# Mutating a minibinder against a Uma2 family endonuclease

The target is a Uma2 family endonuclease from Chloroflexota, or possibly one domain of it.

Target sequence: MVLRERLITANEFWDIAQLPENAEKRLELIDGVIVEMAPSSQTNTVIAARIIYFLNAFVIPNDLGYVSGPDGGYTVTEKNAYQPDVGFISKARHAELQGVAFPIAPDLAVEVISPSESSNDVLKKVRRYLEAGTKIILTVYSQDKSVYVWKAAEDGSVNAQPLDENDTFDGGDVLPGFTLKVSDIFPK

Starting binder: EEFDFDNEDDIAEMFKRKFYSYVFNSDDNEERFKEAYEFYKRYKDYLKNREDLRLYRRILFKLAE

Structure prediction before any mutation:
Amino acid sequence: MVLRERLITANEFWDIAQLPENAEKRLELIDGVIVEMAPSSQTNTVIAARIIYFLNAFVIPNDLGYVSGPDGGYTVTEKNAYQPDVGFISKARHAELQGVAFPIAPDLAVEVISPSESSNDVLKKVRRYLEAGTKIILTVYSQDKSVYVWKAAEDGSVNAQPLDENDTFDGGDVLPGFTLKVSDIFPK
Amino acid sequence: EEFDFDNEDDIAEMFKRKFYSYVFNSDDNEERFKEAYEFYKRYKDYLKNREDLRLYRRILFKLAE
């Protein structure tokens, strides 16, 4: 018998996540380990809903692809399966909706960060998204009403651009012409 | 020492706990896997035909290969 790896793959994870005993759990697969996520706060749920609204107001009329909510799953790598609060995947990369999880990483992911999430865990997910071909990750912080825009740099490092309430997020090459005023995503 | 089980459902529940101990933890991964695998082998007569354990058995044995 040849023992190769004992870490859960994304395919095995999605099967486990669909089991009835796990139906009420928020699960992700991070580097082959299943992690149960804390429930989102009222504020963070509202922030995600607002971002979905603004993205879809642009994406749907232009037939650009699909915007997913918090239950939308993505196979990011063989050992990584995430459920970002908001995801966008272009029709060019994924033309048909089929099955449970998207089989590839999104073009853009939004993570609304809870106070319980460690900076190391956040950075790990950002790196895995970028390695898998995600172009833009937004991490959103309700306490100081800030957004970080994460992209791969030309030298292979990870860039993080901070935005505050007075700034506007630009969709760049992922969503050309899309803008989102940062103050618009936070409830008053 | 071994648990004193009242019925097959208790055996199945303990197997699930050992399986989840393996998949939810990055530390002692080899030891956690072996614990789940040896528990299954010890109680196989109570576990092998349970439909609710089909996915668990498949993953466990695939990873043992």

All structures and binding outcomes here are computed predictions, not measurements.

## Mutant 1

Q: Do Asn25 to Asp, Glu30 to Ala and Tyr56 to Phe make the binder a stronger or weaker candidate?

A: Much weaker, by prediction, so the starting design remains the current lead. Alanine cannot keep Glu30's salt bridge to target Arg6, and phenylalanine lacks Tyr56's hydroxyl for bonding to target Glu21. Either loss may matter, but no reliable pose emerges.

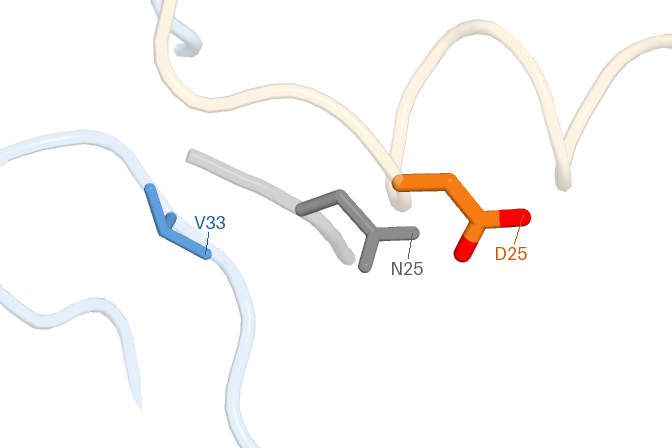
Asn25 to Asp near target Val33, overlaid on the earlier pose, with the old side chain gray, the new orange and the target blue. Each close-up shows one of several predicted models, with close polar atoms joined by dashes; only those that persist from model to model count as bonds in the text.

## Mutant 2

Q: What would you expect from Tyr22 to Val, Tyr56 to Asn and Glu65 to Met?

A: Expect weaker binding. In the current lead, Tyr22 lies against target Arg6 and Tyr56 against target Leu19. Smaller side chains may fall short of these partners, though the mutant's placement is uncertain.

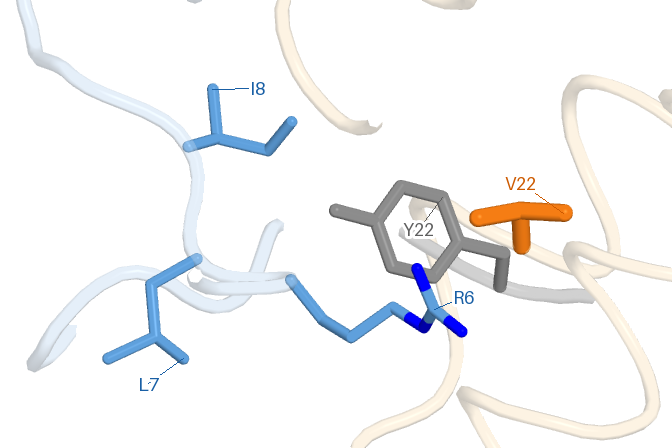
Tyr22 to Val, with target Arg6, Leu7 and Ile8.

## Mutant 3

Q: Would Val23 to Ile strengthen the binder's grip?

A: No, the predicted grip is far weaker, with no dependable pose. Val23, in helix 1, nestles against target Ile8 and Ile34 and forms a backbone-to-backbone hydrogen bond with the latter. This spot may be too tight for an extra carbon.

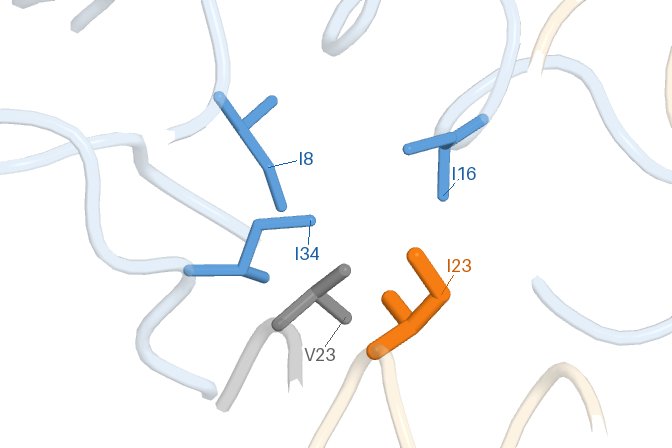
Val23 to Ile, with target Ile8, Ile16 and Ile34.

## Mutant 4

Q: Would Ser26 to His, Tyr56 to His and Lys62 to Arg disrupt binding?

A: No, predicted binding improves greatly, and this becomes the current lead. In a binder loop, His26 rests on target Val33, which serine only grazes. His56 keeps the hydrogen bond to target Glu21 but loses contact with target Leu19. Arg62 retains lysine's salt bridge to target Glu12, and its broader charged group adds a hydrogen bond to the backbone of target Leu7. The new contacts plausibly help, but no mutation can be credited alone.

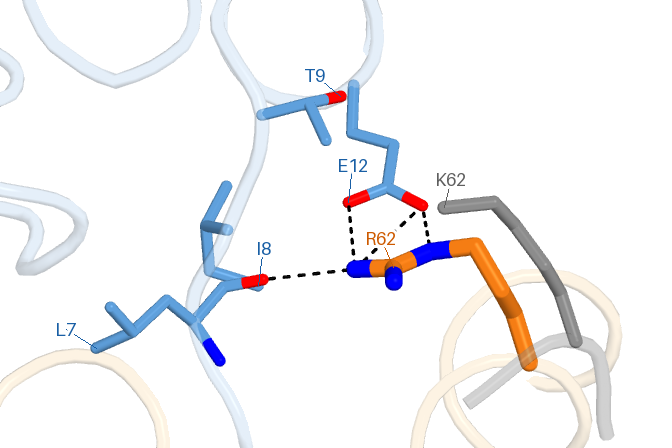
Lys62 to Arg, with target Leu7, Ile8, Thr9 and Glu12.

## Mutant 5

Q: Is binding lower or higher after Arg58 to Ser, Ile59 to Tyr and Ala64 to Arg?

A: Much lower, as modelled. Serine gives up Arg58's salt bridge to target Asp15, and tyrosine may crowd the place where Ile59 meets target Glu12 and Ile16. The new contacts cannot be read reliably.

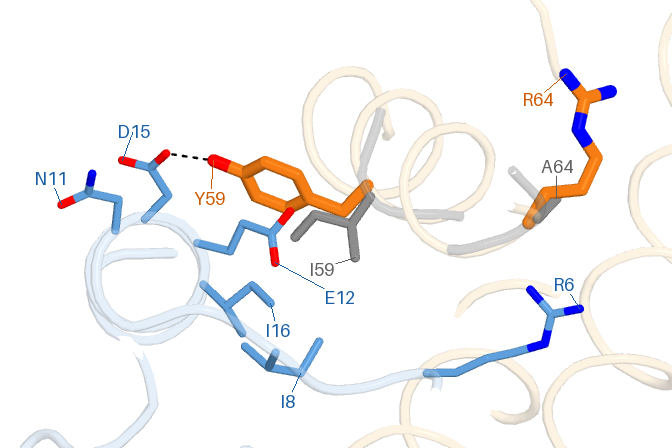
Ile59 to Tyr and Ala64 to Arg, with target Arg6, Glu12, Asp15 and Ile16.

## Mutant 6

Q: Do Tyr20 to Phe, Asn29 to Val and His56 to Tyr give a stronger or weaker candidate?

A: Far weaker, the prediction suggests, and the pose is unsettled. Tyr20 hydrogen-bonds to target Glu21 and Asn22, which phenylalanine's ring cannot do. That is a plausible cause, although the other mutations may contribute.

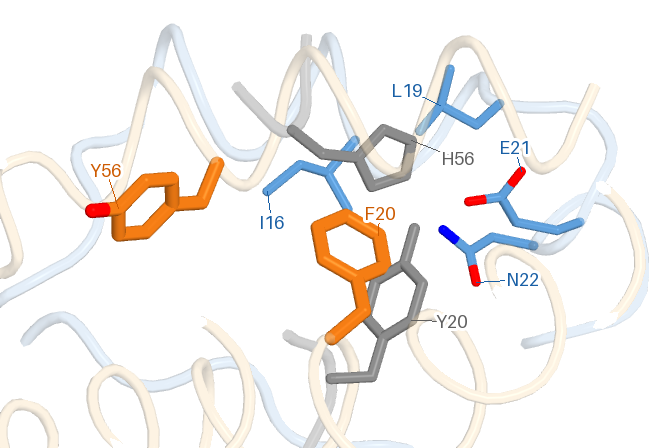
Tyr20 to Phe and His56 to Tyr, overlaid on the earlier pose, with target Leu19, Glu21 and Asn22.

## Mutant 7

Q: What should Tyr20 to Glu do on its own?

A: Expect weaker binding. Tyrosine's hydrogen bonds give way to a negative charge beside target Glu21, which also loses its salt bridge to binder Lys16. Repulsion and lost bonds probably outweigh a new contact between binder His56 and target Leu19.

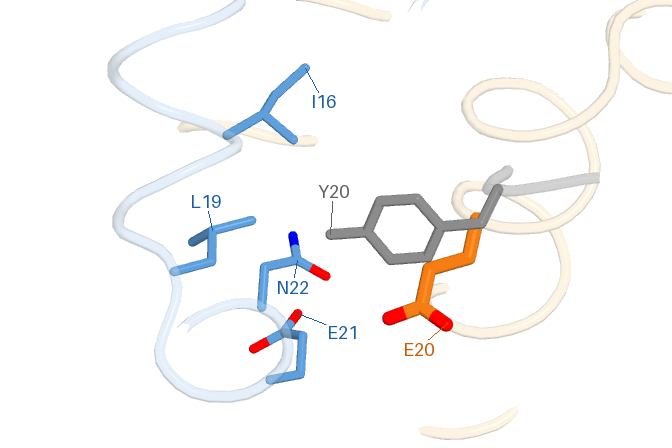
Tyr20 to Glu, with target Ile16, Leu19, Glu21 and Asn22.

## Mutant 8

Q: Would Lys16 to Glu, Asn29 to Leu and Arg62 to Tyr tighten the grip?

A: No, the modelled grip loosens sharply, leaving no trustworthy pose. Binder Lys16 and Arg62 pair with target Glu21 and Glu12, respectively. Reversing one charge and removing the other likely suits this acidic surface poorly.

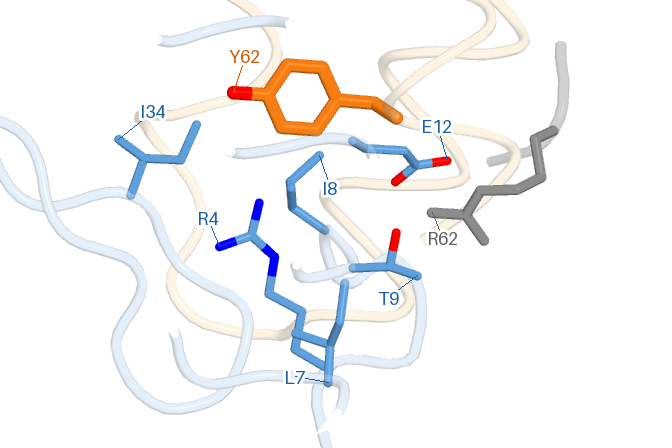
Arg62 to Tyr, overlaid on the earlier pose, with target Leu7, Thr9 and Glu12.

## Mutant 9

Q: Would Leu55 to Val disrupt binding?

A: No, it enhances predicted binding and joins the current lead. In helix 3, the shorter valine still touches target Asp15 and Leu19 but no longer reaches target Ile16. Binder His56 now settles against target Leu19, so trimming the side chain may let its neighbour fit better.

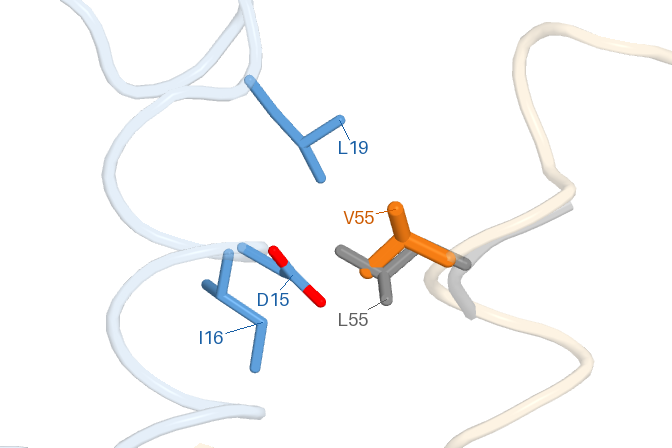
Leu55 to Val, with target Asp15, Ile16 and Leu19.

## Mutant 10

Q: Is binding lower or higher after Tyr22 to Gln, Glu30 to Ile and Ile59 to Val?

A: Predicted binding is far lower. The mutations remove a ring and a negative charge that hold target Arg6, and shorten the side chain facing target Ile16. Any of these could matter, and the pose is too uncertain to say more.

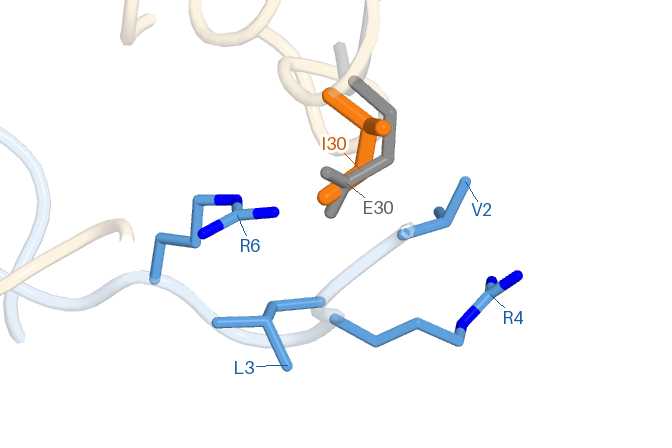
Glu30 to Ile, overlaid on the earlier pose, with target Leu3, Arg4 and Arg6.

## Mutant 11

Q: Is the candidate stronger or weaker with Val55 to Ile, Arg62 to Tyr and Glu65 to Thr?

A: Much weaker, as computed. Tyr62 lies against target Thr9 and Glu12, without arginine's salt bridge or its bond to the target backbone. Ile55 keeps valine's partners and Thr65 makes no lasting contact, so suspicion falls on position 62. However, contacts also shift elsewhere, with binder Phe19 leaving target Ile16.

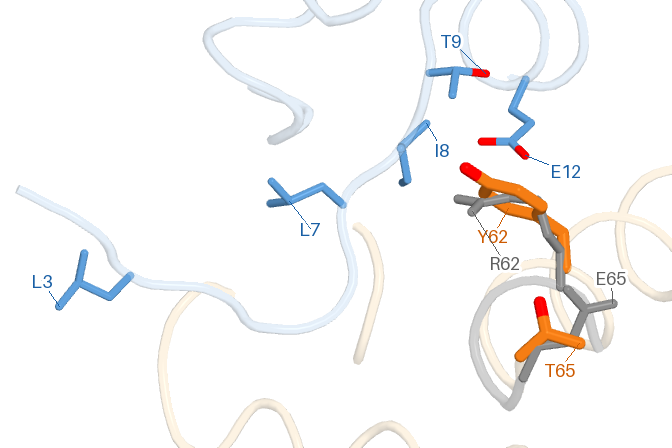
Arg62 to Tyr and Glu65 to Thr, with target Leu3, Leu7, Thr9 and Glu12.

## Mutant 12

Q: What would you expect from Leu63 to Tyr?

A: Expect weaker binding. Tyrosine touches target Glu5 and Arg6 and bonds to the backbone of target Leu7. However, the hydrogen bond from Leu63's backbone to target Arg6 disappears, and binder Arg62 no longer presses against target Glu12. The larger ring may unsettle a better arrangement.

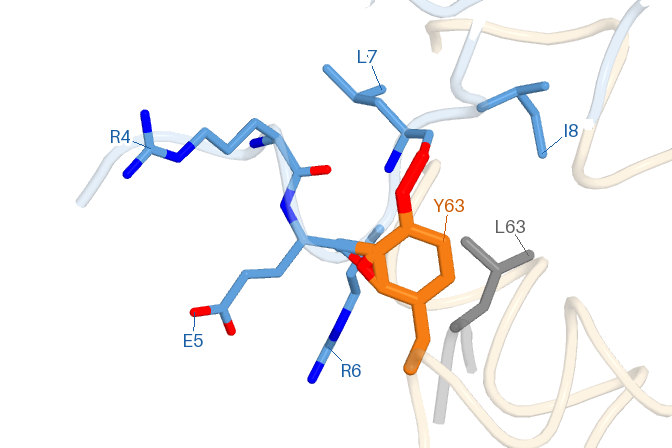
Leu63 to Tyr, with target Glu5, Arg6 and Leu7.

## Mutant 13

Q: Would Tyr22 to Phe strengthen the grip?

A: No, predicted binding stays roughly level, and the current lead keeps tyrosine. The ring still rests on target Arg6, while the hydrogen bond to that residue's backbone goes. The hydroxyl therefore seems dispensable here.

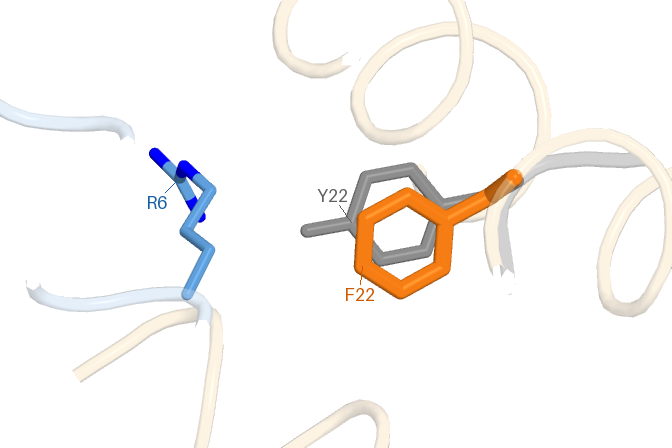
Tyr22 to Phe, with target Arg6.

## Mutant 14

Q: Would Tyr22 to Phe, Phe33 to Lys and Leu63 to His disrupt binding?

A: Yes, severely, in the prediction. All these positions let go of target Arg6, and His63 meets target Leu7 and Glu12 instead. Since Phe22 alone is tolerated, the other mutations or the combination seem responsible. Lysine may be a poor neighbour for the positively charged arginine.

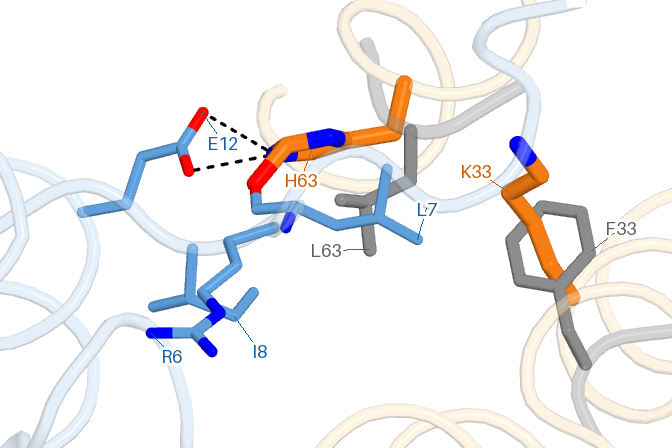
Leu63 to His and Phe33 to Lys, with target Arg6, Leu7 and Glu12.

## Mutant 15

Q: Is binding lower or higher after Glu65 to Gln?

A: Neither; it is predicted to be essentially the same, and the mutation is not kept. Neither side chain steadily contacts the target from the binder's end, so this charge probably matters little.

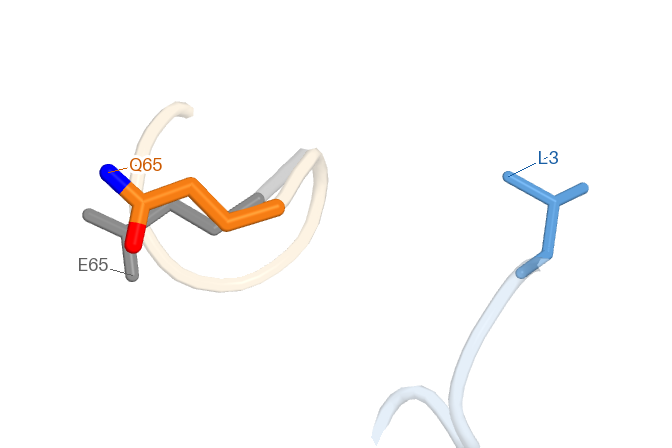
Glu65 to Gln, with target Leu3.

## Mutant 16

Q: Do Tyr20 to Phe, Glu30 to Leu and Phe33 to Ala make a stronger or weaker candidate?

A: Far weaker, as modelled. Phe20 touches target Leu19 and Glu21 without tyrosine's hydrogen bonds, and binder His56 also loses its bond to that glutamate. Target Arg6 loses Glu30's charge and Phe33's ring. The nonpolar replacements apparently cannot compensate.

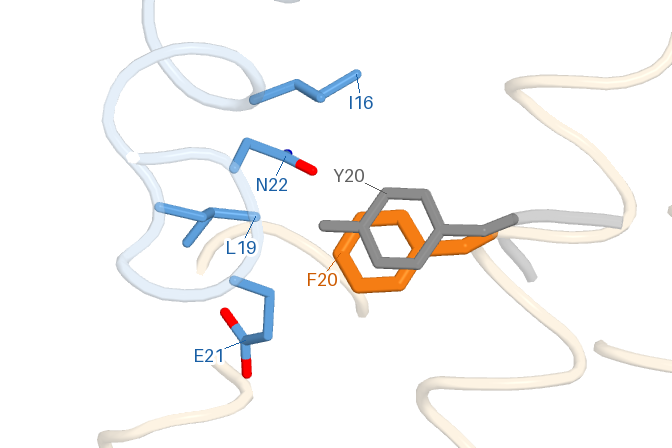
Tyr20 to Phe, with target Ile16, Leu19, Glu21 and Asn22.

## Mutant 17

Q: What should follow from Tyr20 to Leu, Glu30 to Lys and His56 to Phe?

A: Weaker binding is expected. Leu20 and Phe56 stay in contact with the target, but neither side chain can hydrogen-bond to its Glu21. Position 30 trades a salt bridge with target Arg6 for one with target Glu5, which may soften the loss.

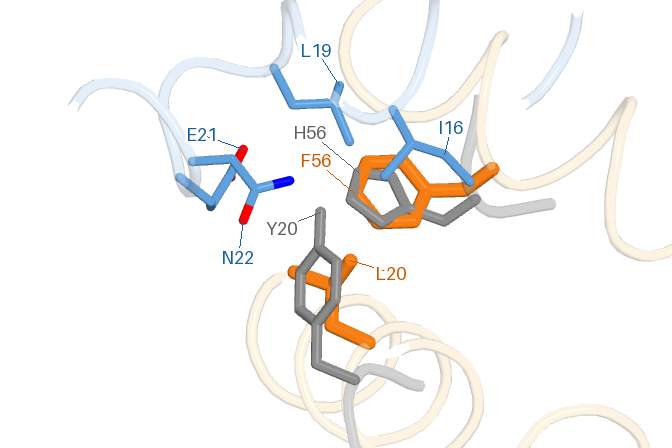
Tyr20 to Leu and His56 to Phe, with target Leu19, Glu21 and Asn22.

## Mutant 18

Q: Would Leu60 to Ala strengthen the grip?

A: No, the predicted grip weakens. Contacts do not explain this, since neither residue steadily touches the target. Leucine may support the binder's own fold.

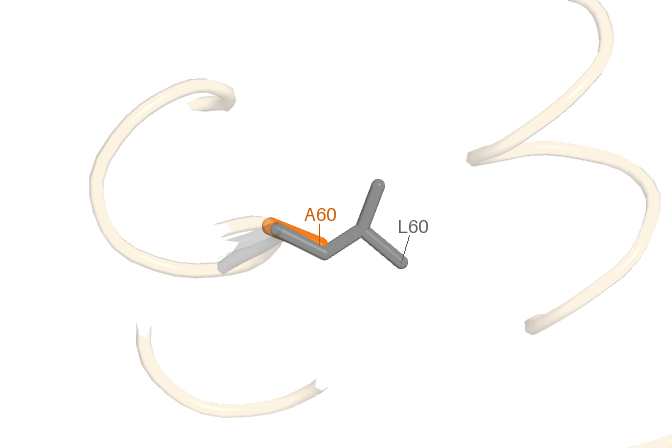
Leu60 to Ala, with no target residue near enough to draw.

## What this target wants from a binder

The best design is mutant 9, which carries Ser26 to His, Leu55 to Val, Tyr56 to His and Lys62 to Arg. It is predicted to bind far better than the start, with a confidently modelled interface.

Final binder: EEFDFDNEDDIAEMFKRKFYSYVFNHDDNEERFKEAYEFYKRYKDYLKNREDLRVHRRILFRLAE

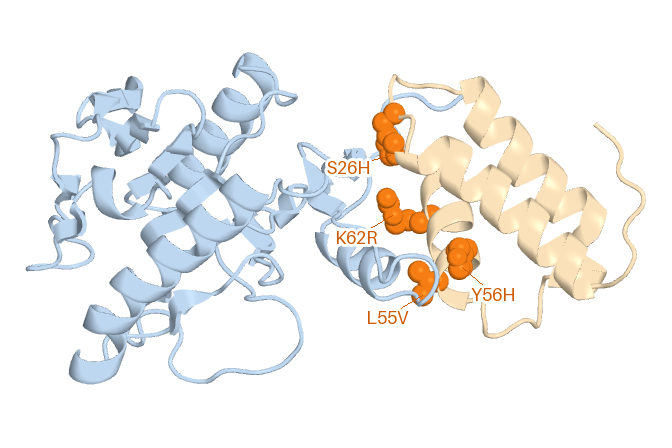
The final complex, with the target pale blue, the binder pale orange and the changed side chains as orange spheres.

The predictions favor surrounding target Arg6 with an acid at binder position 30, aromatic rings at 22 and 33, and leucine at 63. Target Glu21 is best matched by positive Lys16 and hydrogen-bonding Tyr20 and His56 on the binder. Arginine suits position 62, where it reaches both target Glu12 and the nearby backbone.

For nonpolar contacts, the predictions favor compact valines at binder positions 23 and 55, against target Ile34 and Leu19, respectively. Binder Phe19 and Ile59 cover target Ile16, and binder His26 covers target Val33.

They argue against placing an acid beside target Glu21, stripping its polar partners or uncovering target Arg6. On the binder, they also disfavor added bulk at 23 or 63 and shortening Leu60, even though it makes no steady target contact.